# Mutating a nanobody against a colicin D immunity protein domain

The target is a colicin D immunity protein domain-containing protein from Nocardiaceae: MTKHQISVEAMLSQYRELIEAFVQEEISADDFETNFIRIFTNDKSQMPGSEFIILENLFFDVGDYVSDPVLRDSPEDLSGEQLRERAAVTYSKLFGLE

The starting nanobody, numbered sequentially along the chain as the target is: QVQLQESGGGLVQAGGSLRLSCAASGITISNIPMAWYRQTPGKQRERIAIIAKKGSTYYVDSVKGRFTISRDDAKNTMYLQMNSLIPEDTAVYYCNLKIYDDGQAYSFWGRGTQVTVSS

Co-folded model of the target and the binder:
Amino acid sequence: MTKHQISVEAMLSQYRELIEAFVQEEISADDFETNFIRIFTNDKSQMPGSEFIILENLFFDVGDYVSDPVLRDSPEDLSGEQLRERAAVTYSKLFGLE
Amino acid sequence: QVQLQESGGGLVQAGGSLRLSCAASGITISNIPMAWYRQTPGKQRERIAIIAKKGSTYYVDSVKGRFTISRDDAKNTMYLQMNSLIPEDTAVYYCNLKIYDDGQAYSFWGRGTQVTVSS
Repeated sequence: MTKHQISVEAMLSQYRELIEAFVQEEISADDFETNFIRIFTNDKSQMPGSEFIILENLFFDVGDYVSDPVLRDSPEDLSGEQLRERAAVTYSKLFGLE
Repeated sequence: QVQLQESGGGLVQAGGSLRLSCAASGITISNIPMAWYRQTPGKQRERIAIIAKKGSTYYVDSVKGRFTISRDDAKNTMYLQMNSLIPEDTAVYYCNLKIYDDGQAYSFWGRGTQVTVSS
């Protein structure tokens, strides 16, 4: 592996277990939201590139998630189930399920 | 306080091009992640392009290769260059930015600009 690939793997390692747990229904959408925002916004190891922009895309999905169905009144609002679907796509793109 | 205003929409024939603008005020956008969303009537609003705070870009498959998101820091304006337009691109286009404060993300939206692609 190159130095760049090692640095990207170090960045991604912070997210792998969290995203996997959410995709596997081991944690709630609210727990995922809280932890992903905390990790992503405090991440000092972010590396510019295609892997980072995939994480940034998931961050936008988290920002569009609305926990309370009554408050889900904007056309971009995601349910917990929809957020999990987005996280599953992200997991596949970053970690390559086979 | 923070205001986003889209412009540049209109009617264009299939195969044509448009450039959308999102002028920002009340905030400097140079290091803020921003996105373009679009919505057709009766459907959920979808995000189609992102420009990250360091300038990396992301596109959904349906627009990749045809649309280009960019930012002009001097004009405090984000753009969406739309080429090879097809009728399925007909939608209201919205610009969005997200700000972080104490571990929370906050969204700000423009009012939207209509793009209509005729066959």

All structures and changes in binding described here are computed predictions, not measurements.

1. What does G103M do in the nanobody's CDR3? Gly103 only grazes the target's Ile37. The mutant ranks lower than the starting design, which remains the reference, the best design so far. No reliable pose emerges, so the cause is uncertain, but the loop may need glycine's flexibility or small size.

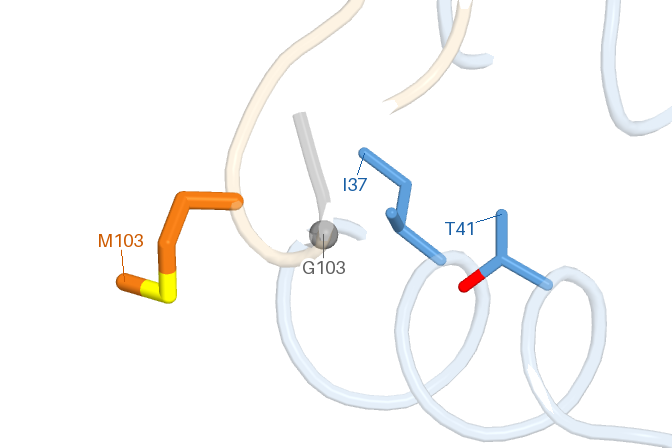
G103M laid onto the earlier design's pose near Ile37 and Thr41, with the old side chain gray, the new one orange and target residues blue. These views use one predicted model apiece and draw its polar contacts as dashes; the text counts only contacts that most of the models share.

2. How does CDR1 respond to P33M and M34Y together? Pro33 rests against the target's Glu56 and Phe60, while Met34 just reaches Phe60. The pair ranks far lower and is dropped. The model cannot place this mutant with confidence. Losing proline's rigidity or adding a bulky ring could distort the loop, but neither mutation can be blamed individually.

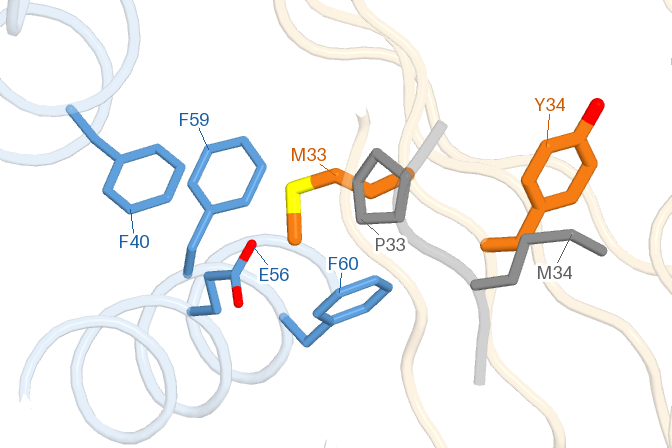
P33M and M34Y with the target's Glu56, Phe59 and Phe60.

3. What happens with I50T in CDR2? Ile50 lies against the target's Asn57 and Phe60. Threonine ranks lower, so isoleucine stays. There is no dependable pose to inspect, though a polar hydroxyl is plausibly a poor neighbor for the greasy ring of Phe60.

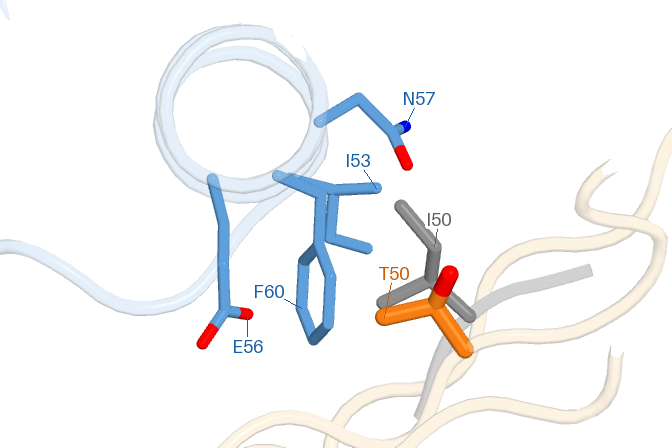
I50T with the target's Ile53, Glu56, Asn57 and Phe60.

4. What about K54F, further along CDR2? Lys54 leans on the target's Pro48. This mutant ranks far higher and becomes the reference. Phe54 keeps the Pro48 contact and also meets the target's Gln46, Met47 and Phe52. A broad, uncharged ring probably covers this largely nonpolar patch better than a flexible chain with a charged tip.

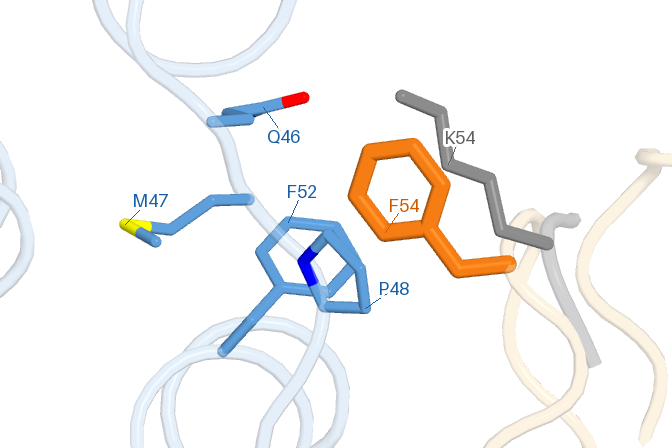
K54F with the target's Gln46, Met47, Pro48 and Phe52.

5. How does S56R fare in the same loop? The nanobody's Ser56 sits against the target's Ile53. The ranking falls, and the mutation is discarded. Arg56 touches the target's Gly49 instead, and the nanobody's Ala52 loses contact with the target's Glu56. The long side chain seems to disturb local packing without finding a partner for its charge.

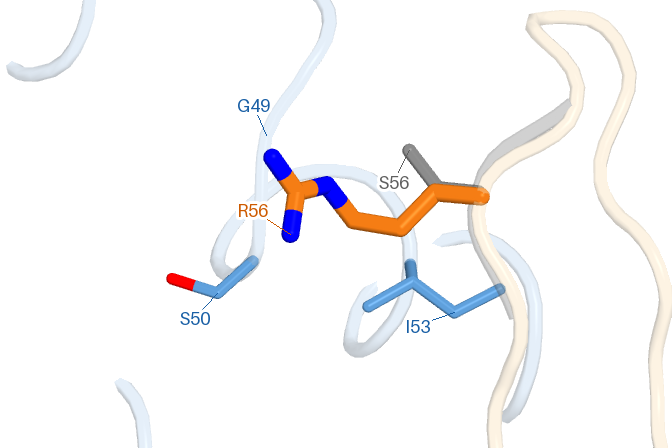
S56R with the target's Gly49, Ser50 and Ile53.

6. What does I50M make of the spot where Ile50 meets the target's Asn57 and Phe60? The mutant ranks about level with the reference, which stays. Met50 keeps those contacts and adds the target's Ile53 and Glu56. Elsewhere, contacts come and go: the nanobody's Gly103 gains a backbone hydrogen bond to the target's Thr41, for instance, while Lys98 leaves the target's Gly63. Touching more residues need not improve predicted binding.

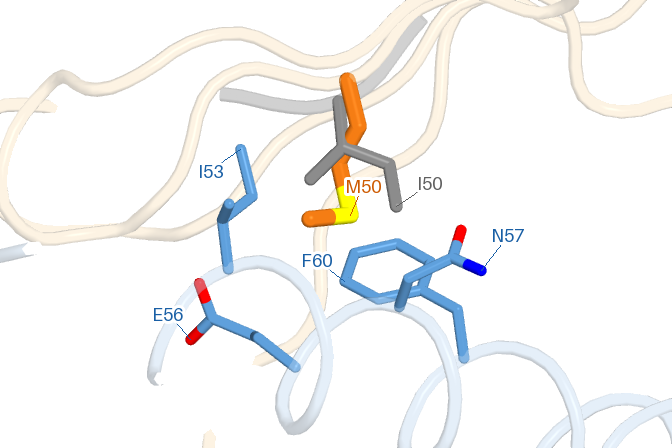
I50M with the target's Ile53, Glu56, Asn57 and Phe60.

7. What follows from combining N96W and G103I in CDR3? Asn96 skims the target's Phe60, and Gly103 skims its Ile37. The result ranks far lower and is set aside. No trustworthy pose is found. Both mutations add considerable bulk, so crowding is possible, but their effects cannot be separated.

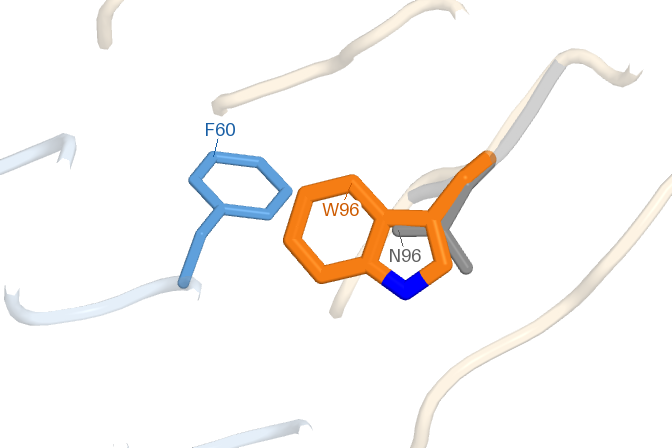
N96W laid onto the earlier design's pose beside the target's Phe60.

8. How does I50V compare? It trims a carbon from the isoleucine lying against the target's Asn57 and Phe60. The ranking hardly moves, and Ile50 is retained. Val50 touches the target's Ile53 and Phe60. Valine is tolerated while the similarly shaped threonine was not, which suggests that nonpolar character matters more here than exact size.

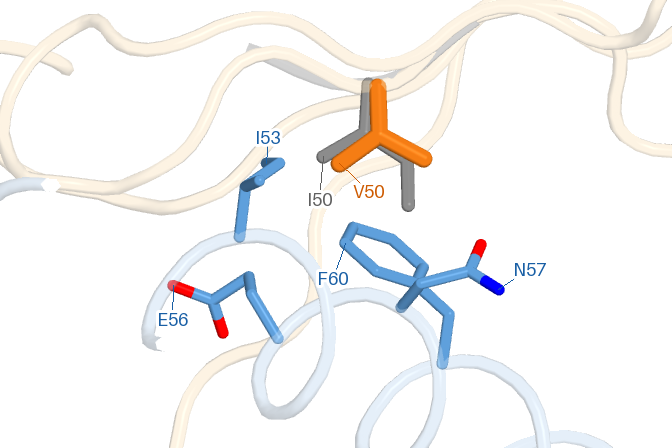
I50V with the target's Ile53, Glu56, Asn57 and Phe60.

9. What does Y100F change in CDR3? Tyr100 nestles against the target's Thr41 and Phe59, and the mutation removes only its hydroxyl. The mutant ranks about the same, leaving the reference in place. Phe100 holds both contacts and also touches the target's Ile37, so the hydroxyl appears to contribute little.

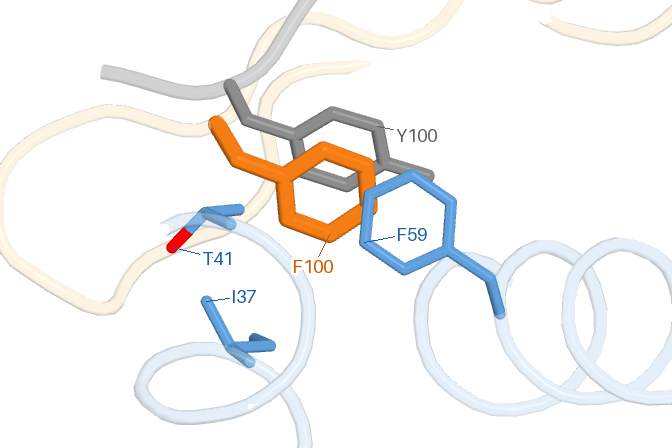
Y100F with the target's Ile37, Thr41 and Phe59.

10. What is the effect of K98S, also in CDR3? Lys98 runs along the target's Phe60 and Gly63 and forms a salt bridge with its Asp64. With serine the design ranks lower, so lysine is kept. Ser98 only brushes the target's Phe59 and Phe60, and the salt bridge is gone. Lysine probably helps twice over, packing with its carbon chain and pairing with its charge.

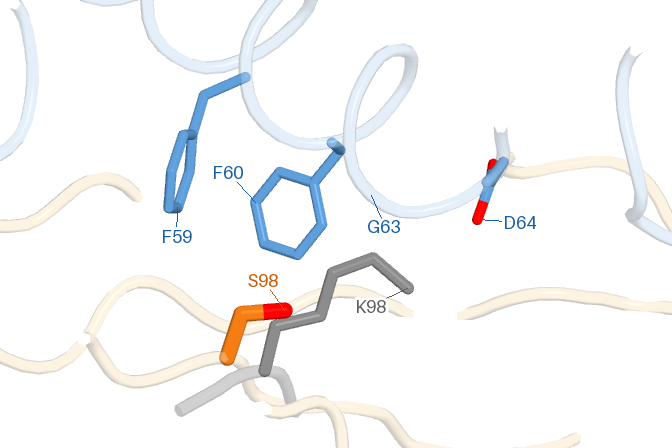
K98S with the target's Phe59, Phe60, Gly63 and Asp64.

11. Where does A105M lead? In CDR3, Ala105 makes only glancing contact with the target's Gly63. The mutant ranks higher and takes over as the reference. Met105 settles against the target's Phe59, which the nanobody's Tyr100 no longer touches. Methionine's long, flexible, nonpolar side chain likely fits against a ring that alanine was too short to reach.

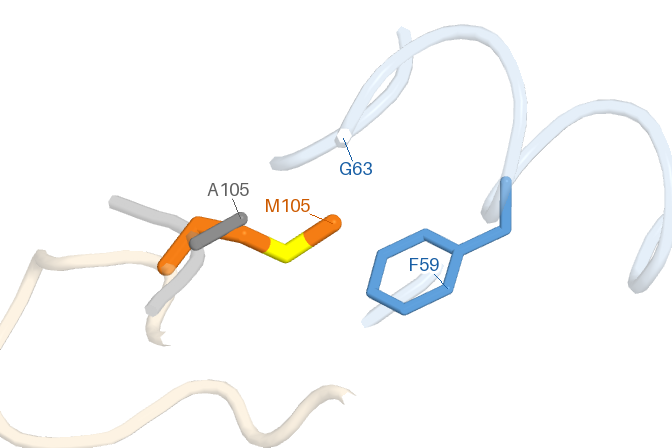
A105M with the target's Phe59 and Gly63.

12. What do Y58D and Y100T do together? Tyr58 in CDR2 contacts the target's Ile53 and Asn57 and hydrogen-bonds to its Lys93, while Tyr100 now lies against its Ile37 and Thr41. This pair ranks higher, and both mutations enter the reference. Asp58 still touches Ile53 and hydrogen-bonds to Asn57, and Thr100 contacts Thr41 and Phe59. The nanobody's Pro33 also reaches the target's Phe59, and Met105 its Val62. Smaller side chains may let the surfaces settle together, though neither mutation can claim the gain alone.

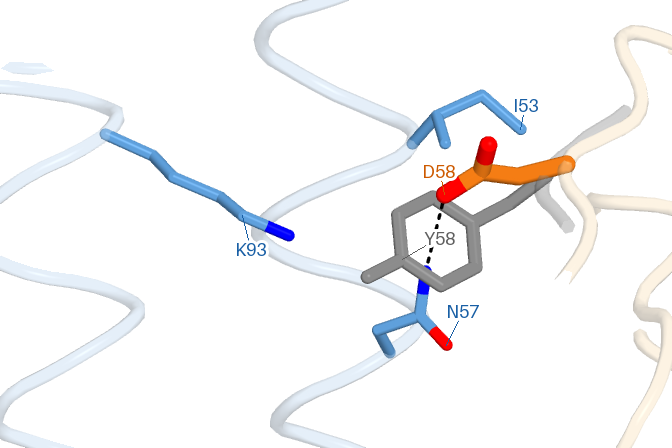
Y58D with the target's Ile53, Asn57 and Lys93.

13. What comes of D58L? The nanobody's Asp58 touches the target's Ile53 and hydrogen-bonds to its Asn57. Leucine ranks much the same, and aspartate stays. Leu58 lies against both residues without the hydrogen bond. Either that bond matters little or nonpolar packing makes up for it.

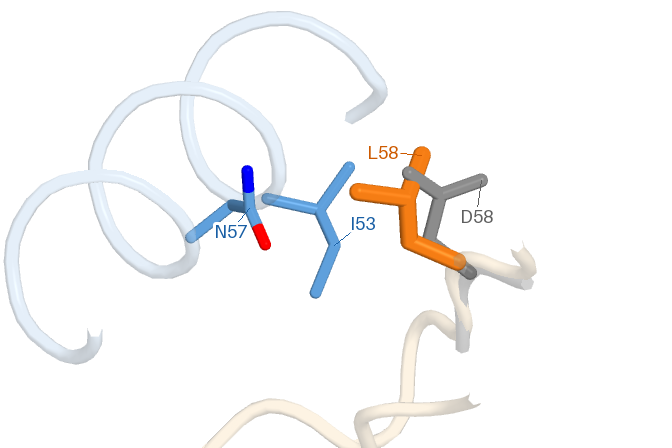
D58L with the target's Ile53 and Asn57.

14. How do F54V and G103P perform as a pair? Phe54 covers the target's Gln46, Met47, Pro48 and Phe52, while Gly103 is at the edge of its Ile37. The mutant ranks lower and is not kept. Val54 retains only Pro48, and Pro103 still scarcely reaches Ile37. The nanobody's Asp102 gains contact with the target's Arg38 and a hydrogen bond to its Asn42. Lost packing at position 54 is a likely cost, but proline may contribute too.

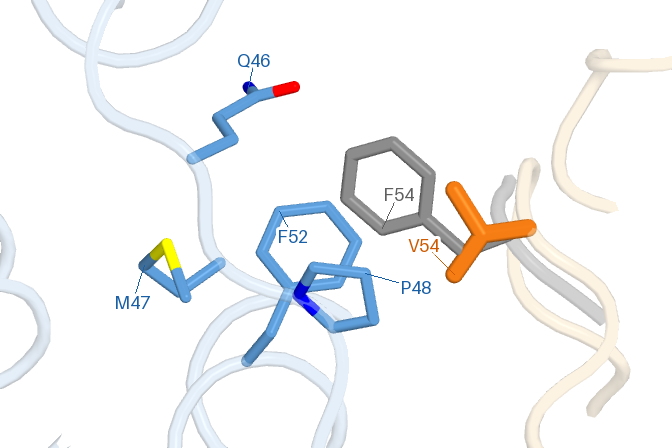
F54V with the target's Gln46, Met47, Pro48 and Phe52.

15. What does F54I do on its own, in place of the ring that meets the target's Gln46, Met47, Pro48 and Phe52? The design ranks lower, so Phe54 remains. Ile54 keeps Met47, Pro48 and Phe52 but misses Gln46. Being nonpolar is apparently only part of the job, and the ring's reach and flat face probably matter as well.

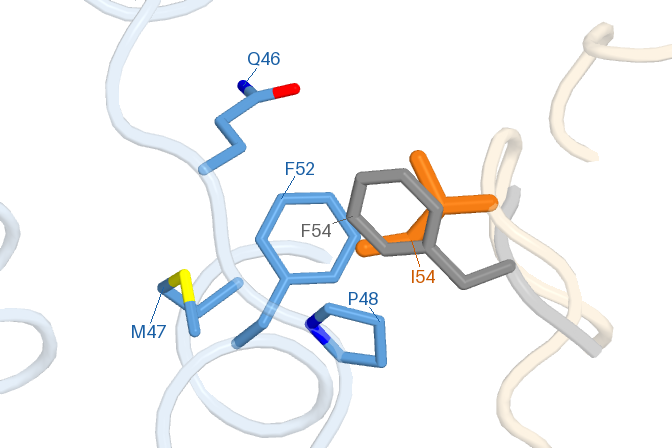
F54I with the target's Gln46, Met47, Pro48 and Phe52.

16. What happens when A35R and N96K add positive charge? Ala35 in CDR1 sits against the target's Phe60, which Asn96 in CDR3 only grazes. The double mutant ranks lower, and the reference holds. Both new residues contact Phe60. Arg35 forms a salt bridge with the target's Glu56 and a hydrogen bond to its Asn57, while Lys96 pairs with its Asp64. However, the nanobody's Tyr37 loses its hydrogen bond and packing with Asp64, and Pro33 loses the target's Phe59. Displacing those contacts and burying charged groups may cost more than the new pairs return.

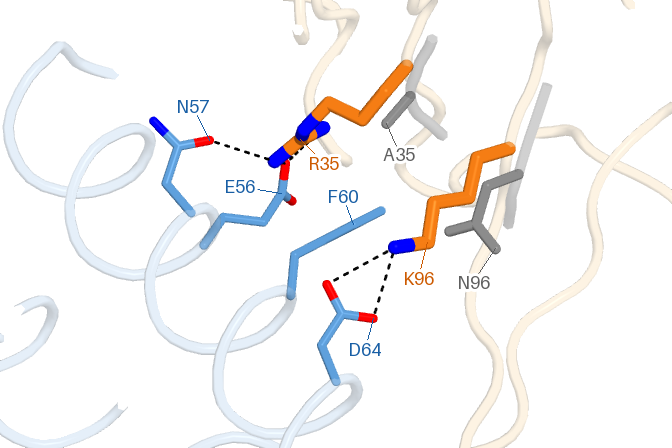
A35R and N96K with the target's Glu56, Asn57, Phe60 and Asp64.

The best design overall is mutant 12, which carries K54F, Y58D, Y100T and A105M. It ranks far higher than the start, and its interface is predicted with confidence.

Its sequence is: QVQLQESGGGLVQAGGSLRLSCAASGITISNIPMAWYRQTPGKQRERIAIIAKFGSTDYVDSVKGRFTISRDDAKNTMYLQMNSLIPEDTAVYYCNLKITDDGQMYSFWGRGTQVTVSS

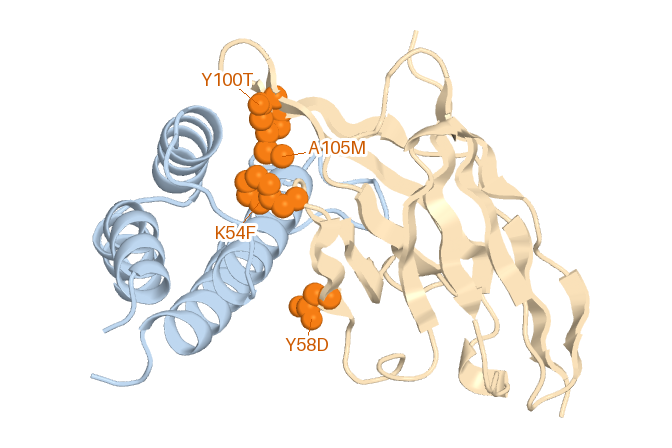
The whole final complex, with the target pale blue, the nanobody pale orange and side chains that differ from the start as orange spheres.

So what does this target want from a binder? The predictions favor nonpolar cover for the helical surface around its Phe59 and Phe60, and for the patch formed by Gln46, Met47, Pro48 and Phe52. On the nanobody, that means an aromatic ring at 54, methionine at 105 and a nonpolar side chain at 50, where isoleucine, valine and methionine do about equally well. Position 58 accepts aspartate or leucine, and threonine at 100 is favored in combination with Asp58.

The predictions also favor keeping Lys98 paired with the target's Asp64. Framework residues supply much of the remaining modelled interface, although none of those was mutated. The nanobody's Arg47 forms salt bridges with the target's Asp61 and Asp64, Tyr37 hydrogen-bonds to Asp64, and Arg45 pairs with Glu76, while Gln39, Gln44 and Trp109 help hold the target's loop from Pro75 to Asp77.

The changes to avoid, by these predictions, are threonine at nanobody position 50, a smaller aliphatic residue at 54, arginine at 56 and serine at 98. Every mutant that replaces Gly103 ranks lower, as do the bulky pair at 33 and 34 and the positively charged pair at 35 and 96, even with its new salt bridges.